# Side-chain replacements in a minibinder against a bacterial epimerase/dehydratase

The target was a bacterial protein containing an NAD-dependent epimerase/dehydratase domain, and the sequence here may cover only that domain. Its site spanned helices and loops, mixing leucines and aromatic residues with polar side chains and several arginines.

Target sequence: MSATAIVIGATGLVGAALTDRLAEAPHIEKIITLTRRPAPHASAKVENRVADFARLEDYGELFRGRWLFSCLGTTRRQAGSIEAQRQVDLIMQQQAAELGARGGISHYLLVSSSGASAQSSNPYLKMKGELEEVVRALPYERISIFRPSLLLGERNHLRLGEKLGSWILPLLCTLPGLRRFRPIRGDQVAEKMVQVSTTPGPALEFFSLDEVFPDKNVPS

The binder had 64 residues and faced the site with two helices joined by a loop.

Starting sequence: DKTLENLIPAIISFTIAASLLAEAKGKGEDDEDLEDQYDHQRDQLFGAIKDFLKDNFGIDVPDQ

Folding the sequences together gives this model.
């Protein structure tokens, strides 16, 4: 089985940081990024492929390798409606996961959300939970699901530390029941996903909240 | 109990998103990512409030 990683959502907050880190990882020989618009990368390991995500079946030959990193996500504002958000966050990711399973990909890694549940009356958390249930039923050898809290980019994470961290973040850190809800950067989620892709693990695993932060003793 | 466990982080995340957006607007910055994050966290907070009210008080809040 070729040491090829397939990445969907490669232009998003997590996916872009993930692609950069995979490009530097010695265990990865080739990276295929599927994007809706051209997204070239400086690394020779990265092959960007523009795909029509409404017709992912036409791209089934691209879903071959060892890892599928599923980092698609949008907001209701970006998508324009809850129904449009469902197409991206649930339907397209489900289709990609099914294609990866048919193509013989052994390890599926998914960015979900804390609180994801198919029984939630929150439409976003319901979509995430429904996706988790669908992918758990697929015949991957290994499935790793990452459930981060609030995701921030580096710039806005620094702003939070400078202004609100003087009192809000210390309060969250001194109350152990609340500390687990602290924001995480997209590059930290990406680092954890790379670490998990390099190490052995169970057939099904979940990383929630604090567990999504990368391990200090594992280089990416 | 579970609805309260979901409500607390929704309040925290919305407060953070709202504060970051307010700071950016105060500096005269347009930041579409913060606008998106604010809208998303507001929707999450509304959903968490609806669940909490339904489960604890039997109140059905209509969708907006």
């Amino acid at each position: 089985m070729s040491a090829t990683a397939i990445v969907i959502g490669a232009t998003g907050l997590v996916g872009a940081a993930l692609t950069d880190r995979l490009a530097e990882a010695p265990h990865i020989e080739k990276i295929i990024t599927l994007t809706r618009r051209p997204a070239p990368h400086a690394s020779a390991k990265v092959e960007n492929r523009v795909a029509d995500f409404a017709r992912l079946e036409d791209y089934g030959e691209l879903f071959r390798g060892r890892w599928l990193f599923s980092c698609l996500g949008t907001t209701r504002r970006q998508a324009g409606s809850i129904e449009a958000q469902r197409q991206v966050d649930l339907i397209m990711q489900q289709q990609a996961a099914e294609l990866g399973a048919r193509g013989g990909i052994s390890h599926y890694l998914l960015v979900s959300s804390s609180g994801a549940s198919a029984q939630s009356s929150n439409p976003y958390l319901k979509m995430k939970g429904e996706l988790e249930e669908v992918v758990r039923a697929l015949p991957y050898e290994r499935i790793s699901i990452f459930r981060p809290s609030l995701l921030l980019g580096e710039r806005n994470h620094l702003r939070l530390g400078e202004k609100l961290g003087s009192w809000i973040l210390p309060l969250l850190c001194t109350l152990p029941g609340l500390r687990r809800f602290r924001p995480i950067r997209g590059d930290q989620v990406a680092e954890k996903m790379v670490q998990v892709s390099t190490t052995p693990g169970p057939a099904l695993e979940f990383f929630s909240l604090d567990e999504v932060f990368p391990d200090k003793n594992v280089p990416s | 109990d579970k609805t309260l466990e979901n409500l607390i982080p929704a309040i925290i995340s919305f407060t953070i998103a709202a504060s970051l957006l307010a700071e950016a607007k105060g500096k005269g910055e347009d930041d579409e990512d913060l606008e998106d994050q604010y809208d998303h966290q507001r929707d999450q907070l509304f959903g968490a409030i609806k669940d909490f009210l339904k489960d604890n008080f039997g109140i059905d809040v209509p969708d907006q």

All structures and binding effects here were predicted by computation, and none was measured. Each candidate was compared with the template, meaning the best design up to that point.

## L34F

The L34F variant was predicted to bind about as well as the template. On the binder's second helix, Leu34 had rested against target Asn156, and phenylalanine also reached Arg155 and Arg159. However, binder Asp31 lost its salt bridge to Arg159, so gains and losses may have cancelled. Leucine stayed.

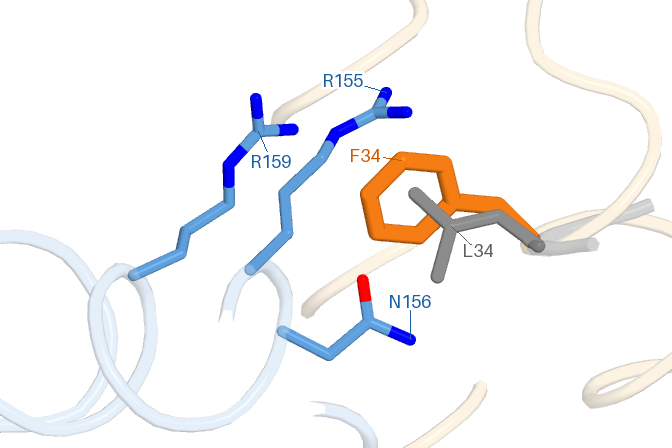
L34F with the old side chain in gray, the new one in orange, and target Arg155, Asn156 and Arg159 in blue. These views use one predicted model apiece and draw its polar contacts as dashes; the text follows the consensus of the predictions, so the two can differ.

## Q44I

When Q44I was evaluated, the candidate was predicted to bind far more strongly than the template. Gln44, on the binder's second helix, had hydrogen-bonded to target Asn122 and leaned on Tyr124, whereas isoleucine settled against target Leu125. This patch probably rewarded a compact hydrophobic group more than a hydrogen bond that water could also supply. Q44I was carried forward.

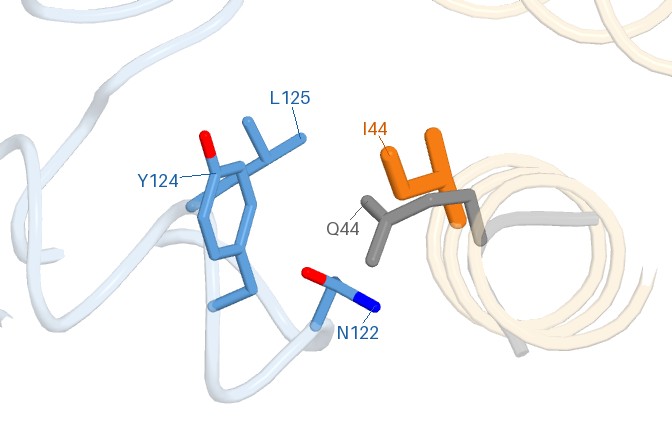
Q44I beside target Asn122, Tyr124 and Leu125.

## Q37F

The binder bearing Q37F was expected to stick to the target better than the template. Gln37, also on the second helix, had touched target Leu150 and hydrogen-bonded to the backbone of Leu151. Phenylalanine gave up that bond but lay across both Leu150 and Leu152, a plausible match for a broad nonpolar ring. Among other adjustments, binder Glu35 gained a salt bridge to target Arg77. Q37F joined the template.

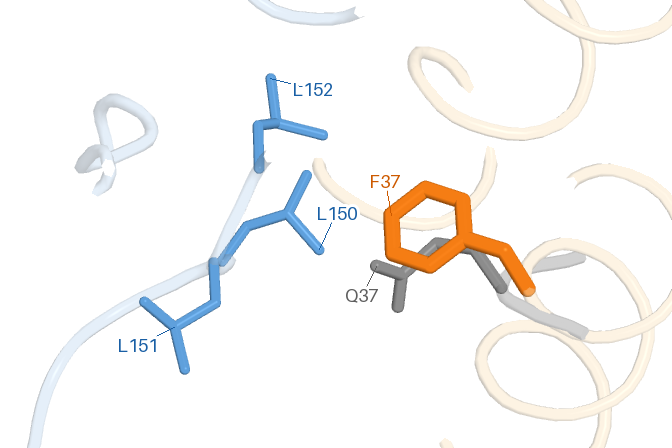
Q37F with target Leu150, Leu151 and Leu152.

## Q41M

The Q41M variant bound far worse in the prediction. Binder Gln41 had sat against target Leu150, which methionine only grazed. On the binder's first helix, Ile8 and Ile12 also lost contact with target Phe181, and Ile12 with Leu172. The cost may therefore have spread well beyond the replaced residue, and glutamine was kept.

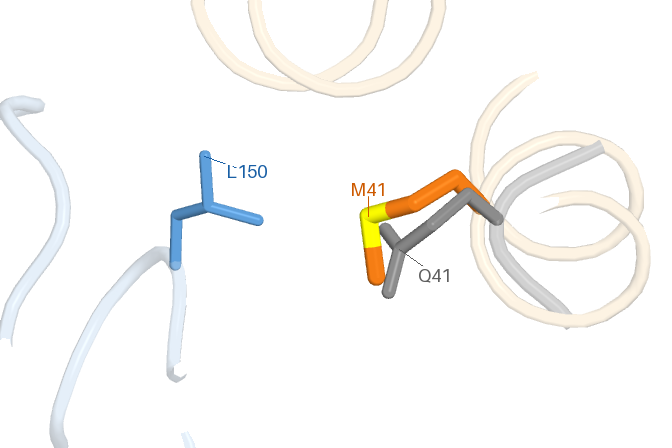
Q41M near target Leu150.

## I16E

With I16E, computed binding was far weaker than the template's. Ile16, on the binder's first helix, had nestled among target Leu150, Leu160, Ile168 and Pro183. The candidate could not be placed reliably on the target, so its contacts were unknown. The likely problem was the cost of stripping water from a carboxylate in such nonpolar surroundings. Isoleucine stayed.

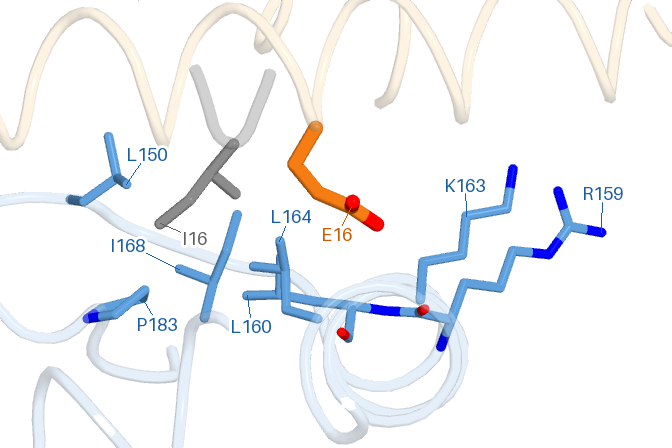
I16E with target residues including Leu150, Leu160, Ile168 and Pro183.

## D51M

The binder carrying D51M was predicted to hold the target far less well than the template. Asp51, late in the binder's second helix, had hydrogen-bonded to both the backbone and side chain of target Ser121. Methionine still touched the serine but made neither bond, suggesting that this loop needed a polar partner. The replacement was dropped.

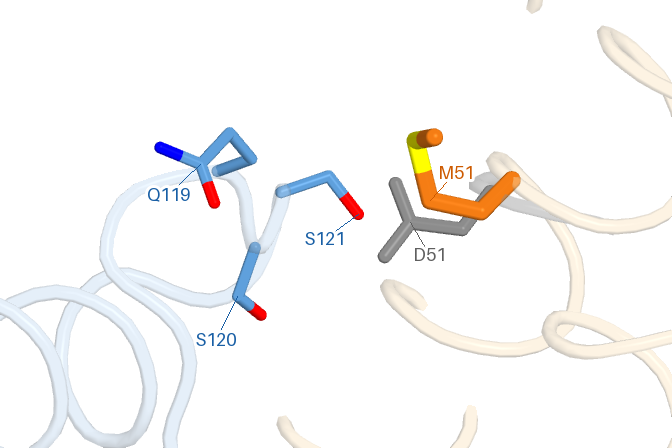
D51M beside target Gln119, Ser120 and Ser121.

## F37I

The F37I variant was modelled as binding worse than the template. Where binder Phe37 had covered target Leu150 and Leu152, isoleucine only brushed that loop, and the salt bridge from binder Glu35 to target Arg77 disappeared. Hydrophobicity alone seemed insufficient without the ring's reach and flat face. Phenylalanine remained.

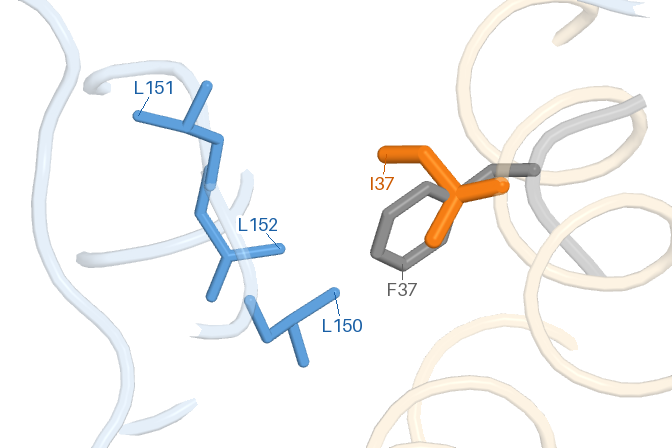
F37I with target Leu150, Leu151 and Leu152.

## H40F

Evaluating H40F gave weaker predicted binding than the template's. His40, midway along the binder's second helix, had contacted target Thr75 and Tyr124, and phenylalanine kept only the tyrosine. The smaller, polar imidazole may have better suited a spot beside two hydroxyl-bearing residues, although contacts also changed elsewhere. Histidine was retained.

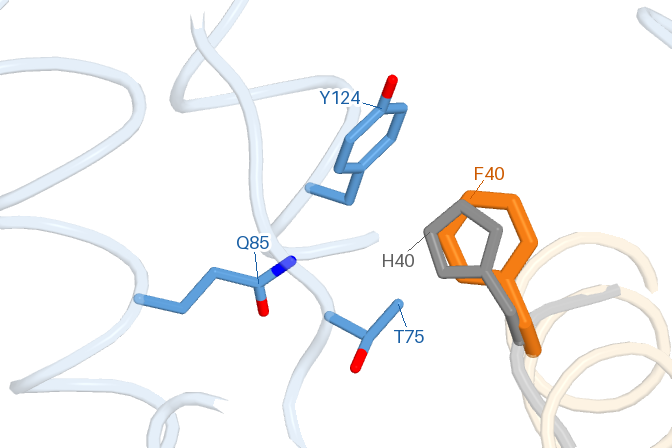
H40F among target Thr75, Gln85 and Tyr124.

## E32D

The binder bearing E32D was expected to stick about as well as the template. Neither glutamate nor aspartate made a lasting target contact from this position, early in the second helix. Shortening the side chain while keeping its charge presumably changed little, and the template stood.

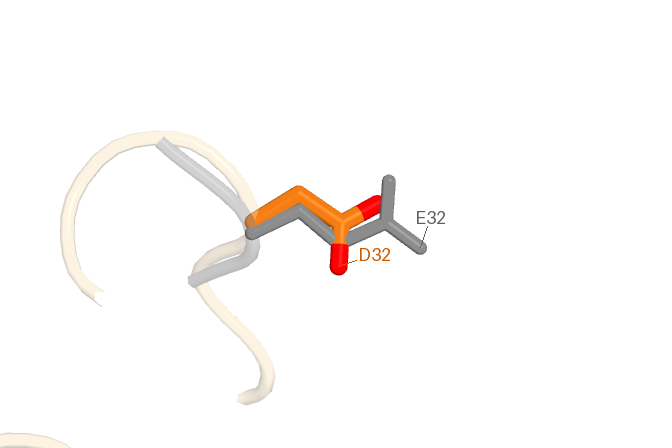
E32D, with no target residue near enough to be drawn.

## P9L

The P9L variant was predicted to bind better than the template. Pro9, in the binder's first helix, had touched target Phe181. Leucine kept that contact and extended to Ser149 and Leu209, while binder Glu5 gained contacts with target Phe181 and Leu209. Fuller packing probably helped, as might restoring the backbone NH that proline denies a helix. P9L was carried forward.

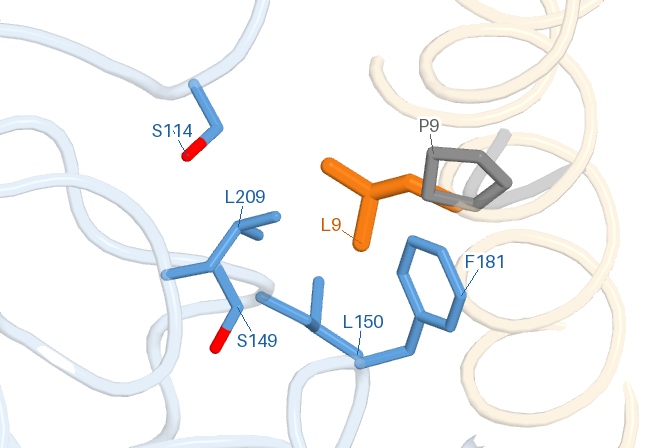
P9L with target residues including Ser149, Phe181 and Leu209.

## E23S

With E23S, computed binding was about as strong as the template's. Glu23, late in the binder's first helix, had rested against target Lys163 without a steady salt bridge. Serine had no persistent partner, which suggested that the contact contributed little. The template was unchanged.

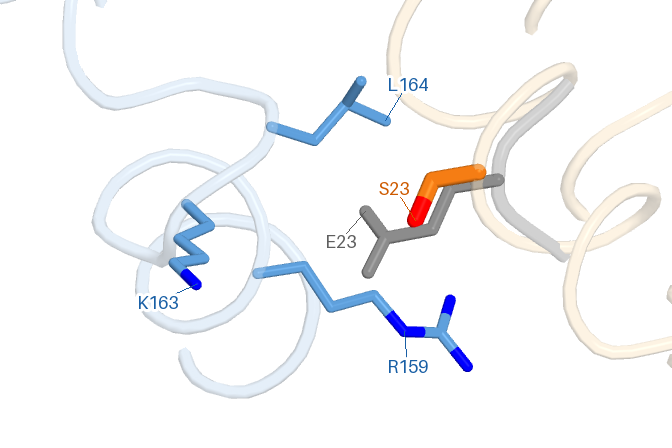
E23S near target Arg159, Lys163 and Leu164.

## E23A

The binder carrying E23A was predicted to hold on about as well as the template. Alanine also lost the contact with target Lys163, with no changes elsewhere. Together with serine, it implied that neither charge nor length mattered much at binder position 23. Glutamate stayed.

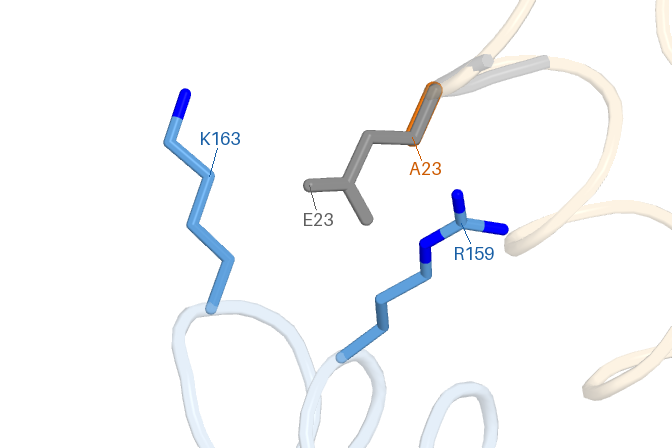
E23A near target Arg159 and Lys163.

## E29Q

The E29Q variant roughly matched the template in predicted binding. Glu29, in the binder's connecting loop, had formed a salt bridge with target Arg159, which neutral glutamine hardly reached. Salt bridges can be worth little when water readily solvates both partners, and that may have applied here. The replacement was not adopted.

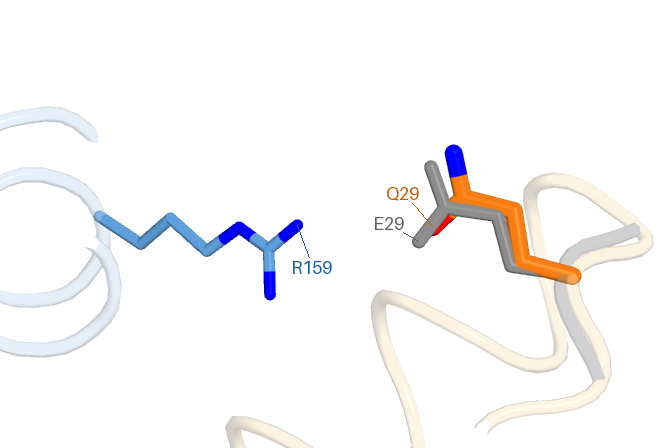
E29Q beside target Arg159.

## E35Y

On evaluation, E35Y gave far weaker predicted binding than the template. Binder Glu35 had paired with target Arg77, but tyrosine only skimmed it. The binder also shifted, and its Ile12 and Ser13 lost contact with target Leu172 and Leu150, respectively. The charge pair may have helped position the binder, though the ring's bulk could also have moved it. Glutamate was kept.

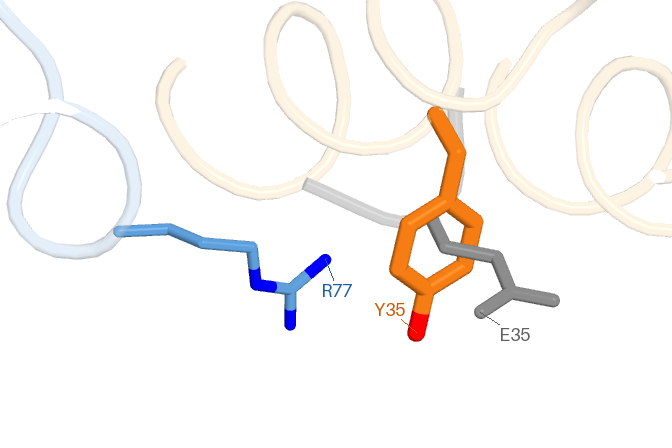
E35Y beside target Arg77.

## I44Y

The binder bearing I44Y was expected to stick far worse than the template. By this stage, binder Ile44 touched both target Tyr124 and Leu125. Tyrosine kept only Leu125, and binder His40 lost target Thr75. Since glutamine had also fared far worse than isoleucine, the position appeared to prefer a compact nonpolar group over a longer one with a polar tip. Isoleucine remained.

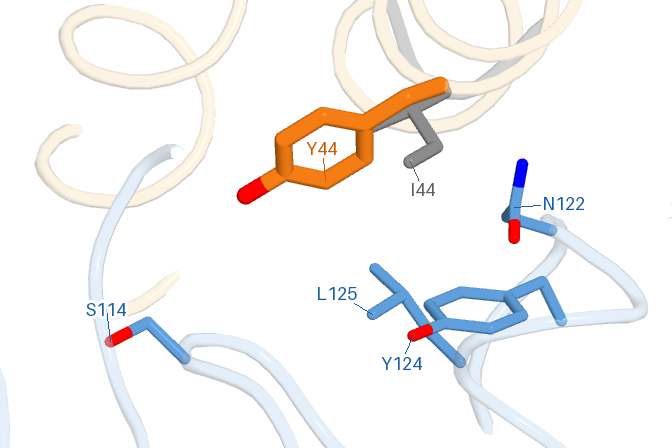
I44Y among target Ser114, Asn122, Tyr124 and Leu125.

## D39E

The D39E variant was predicted to bind far worse than the template. Asp39, on the binder's second helix, had formed a salt bridge with target Arg77, whereas glutamate found no stable partner. The binder moved, and its Glu5 lost target Arg180, Phe181 and Leu209. Because the charge was unchanged, geometry was the likely cause, though the contacts did not explain why one extra methylene mattered so much. Aspartate stayed.

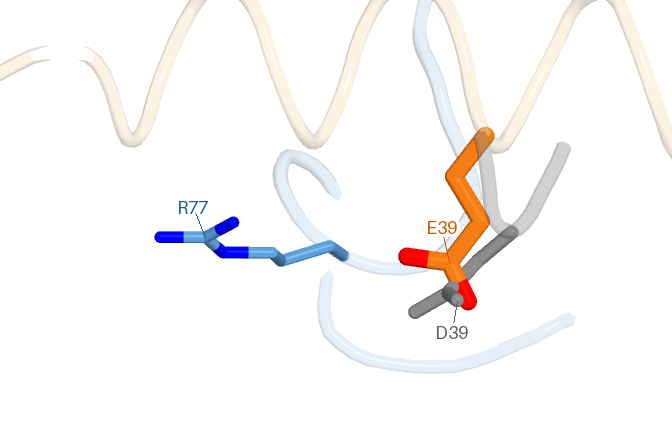
D39E beside target Arg77.

## The resulting design: P9L+Q37F+Q44I

The best design overall carried P9L+Q37F+Q44I. It had a confidently modelled interface and was predicted to bind far better than the starting sequence.

Final sequence: DKTLENLILAIISFTIAASLLAEAKGKGEDDEDLEDFYDHQRDILFGAIKDFLKDNFGIDVPDQ

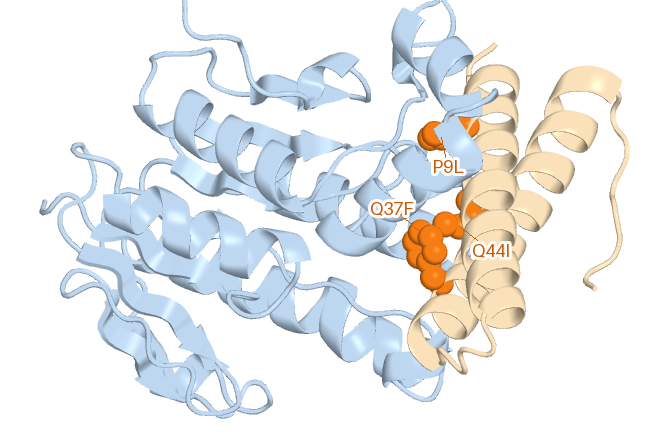
The whole final complex, with the target in pale blue, the binder in pale orange and the side chains of P9L+Q37F+Q44I as orange spheres.

## What this target wants from a binder

The predictions favored well-fitted hydrophobic side chains on both binder helices. On the first, that meant leucine at position 9 against target Phe181 and Leu209, and isoleucine at 16 against Leu150, Leu160 and Pro183. On the second, it meant an aromatic ring at 37 over target Leu150 and Leu152, and a compact isoleucine at 44 beside Tyr124 and Leu125.

They also favored keeping particular polar residues on the binder: Glu35 and Asp39 for target Arg77, His40 for Thr75 and Tyr124, Gln41 for Leu150, and Asp51 for Ser121. Binder positions 23, 29, 32 and 34 tolerated the replacements tried without clear benefit.

The changes to avoid, by these predictions, were an acid at 16, isoleucine in place of the ring at 37, a longer acid at 39, tyrosine at 35 or 44, phenylalanine at 40, and methionine at 41 or 51. Added hydrophobicity seemed to pay only where its shape matched a nonpolar patch on the target.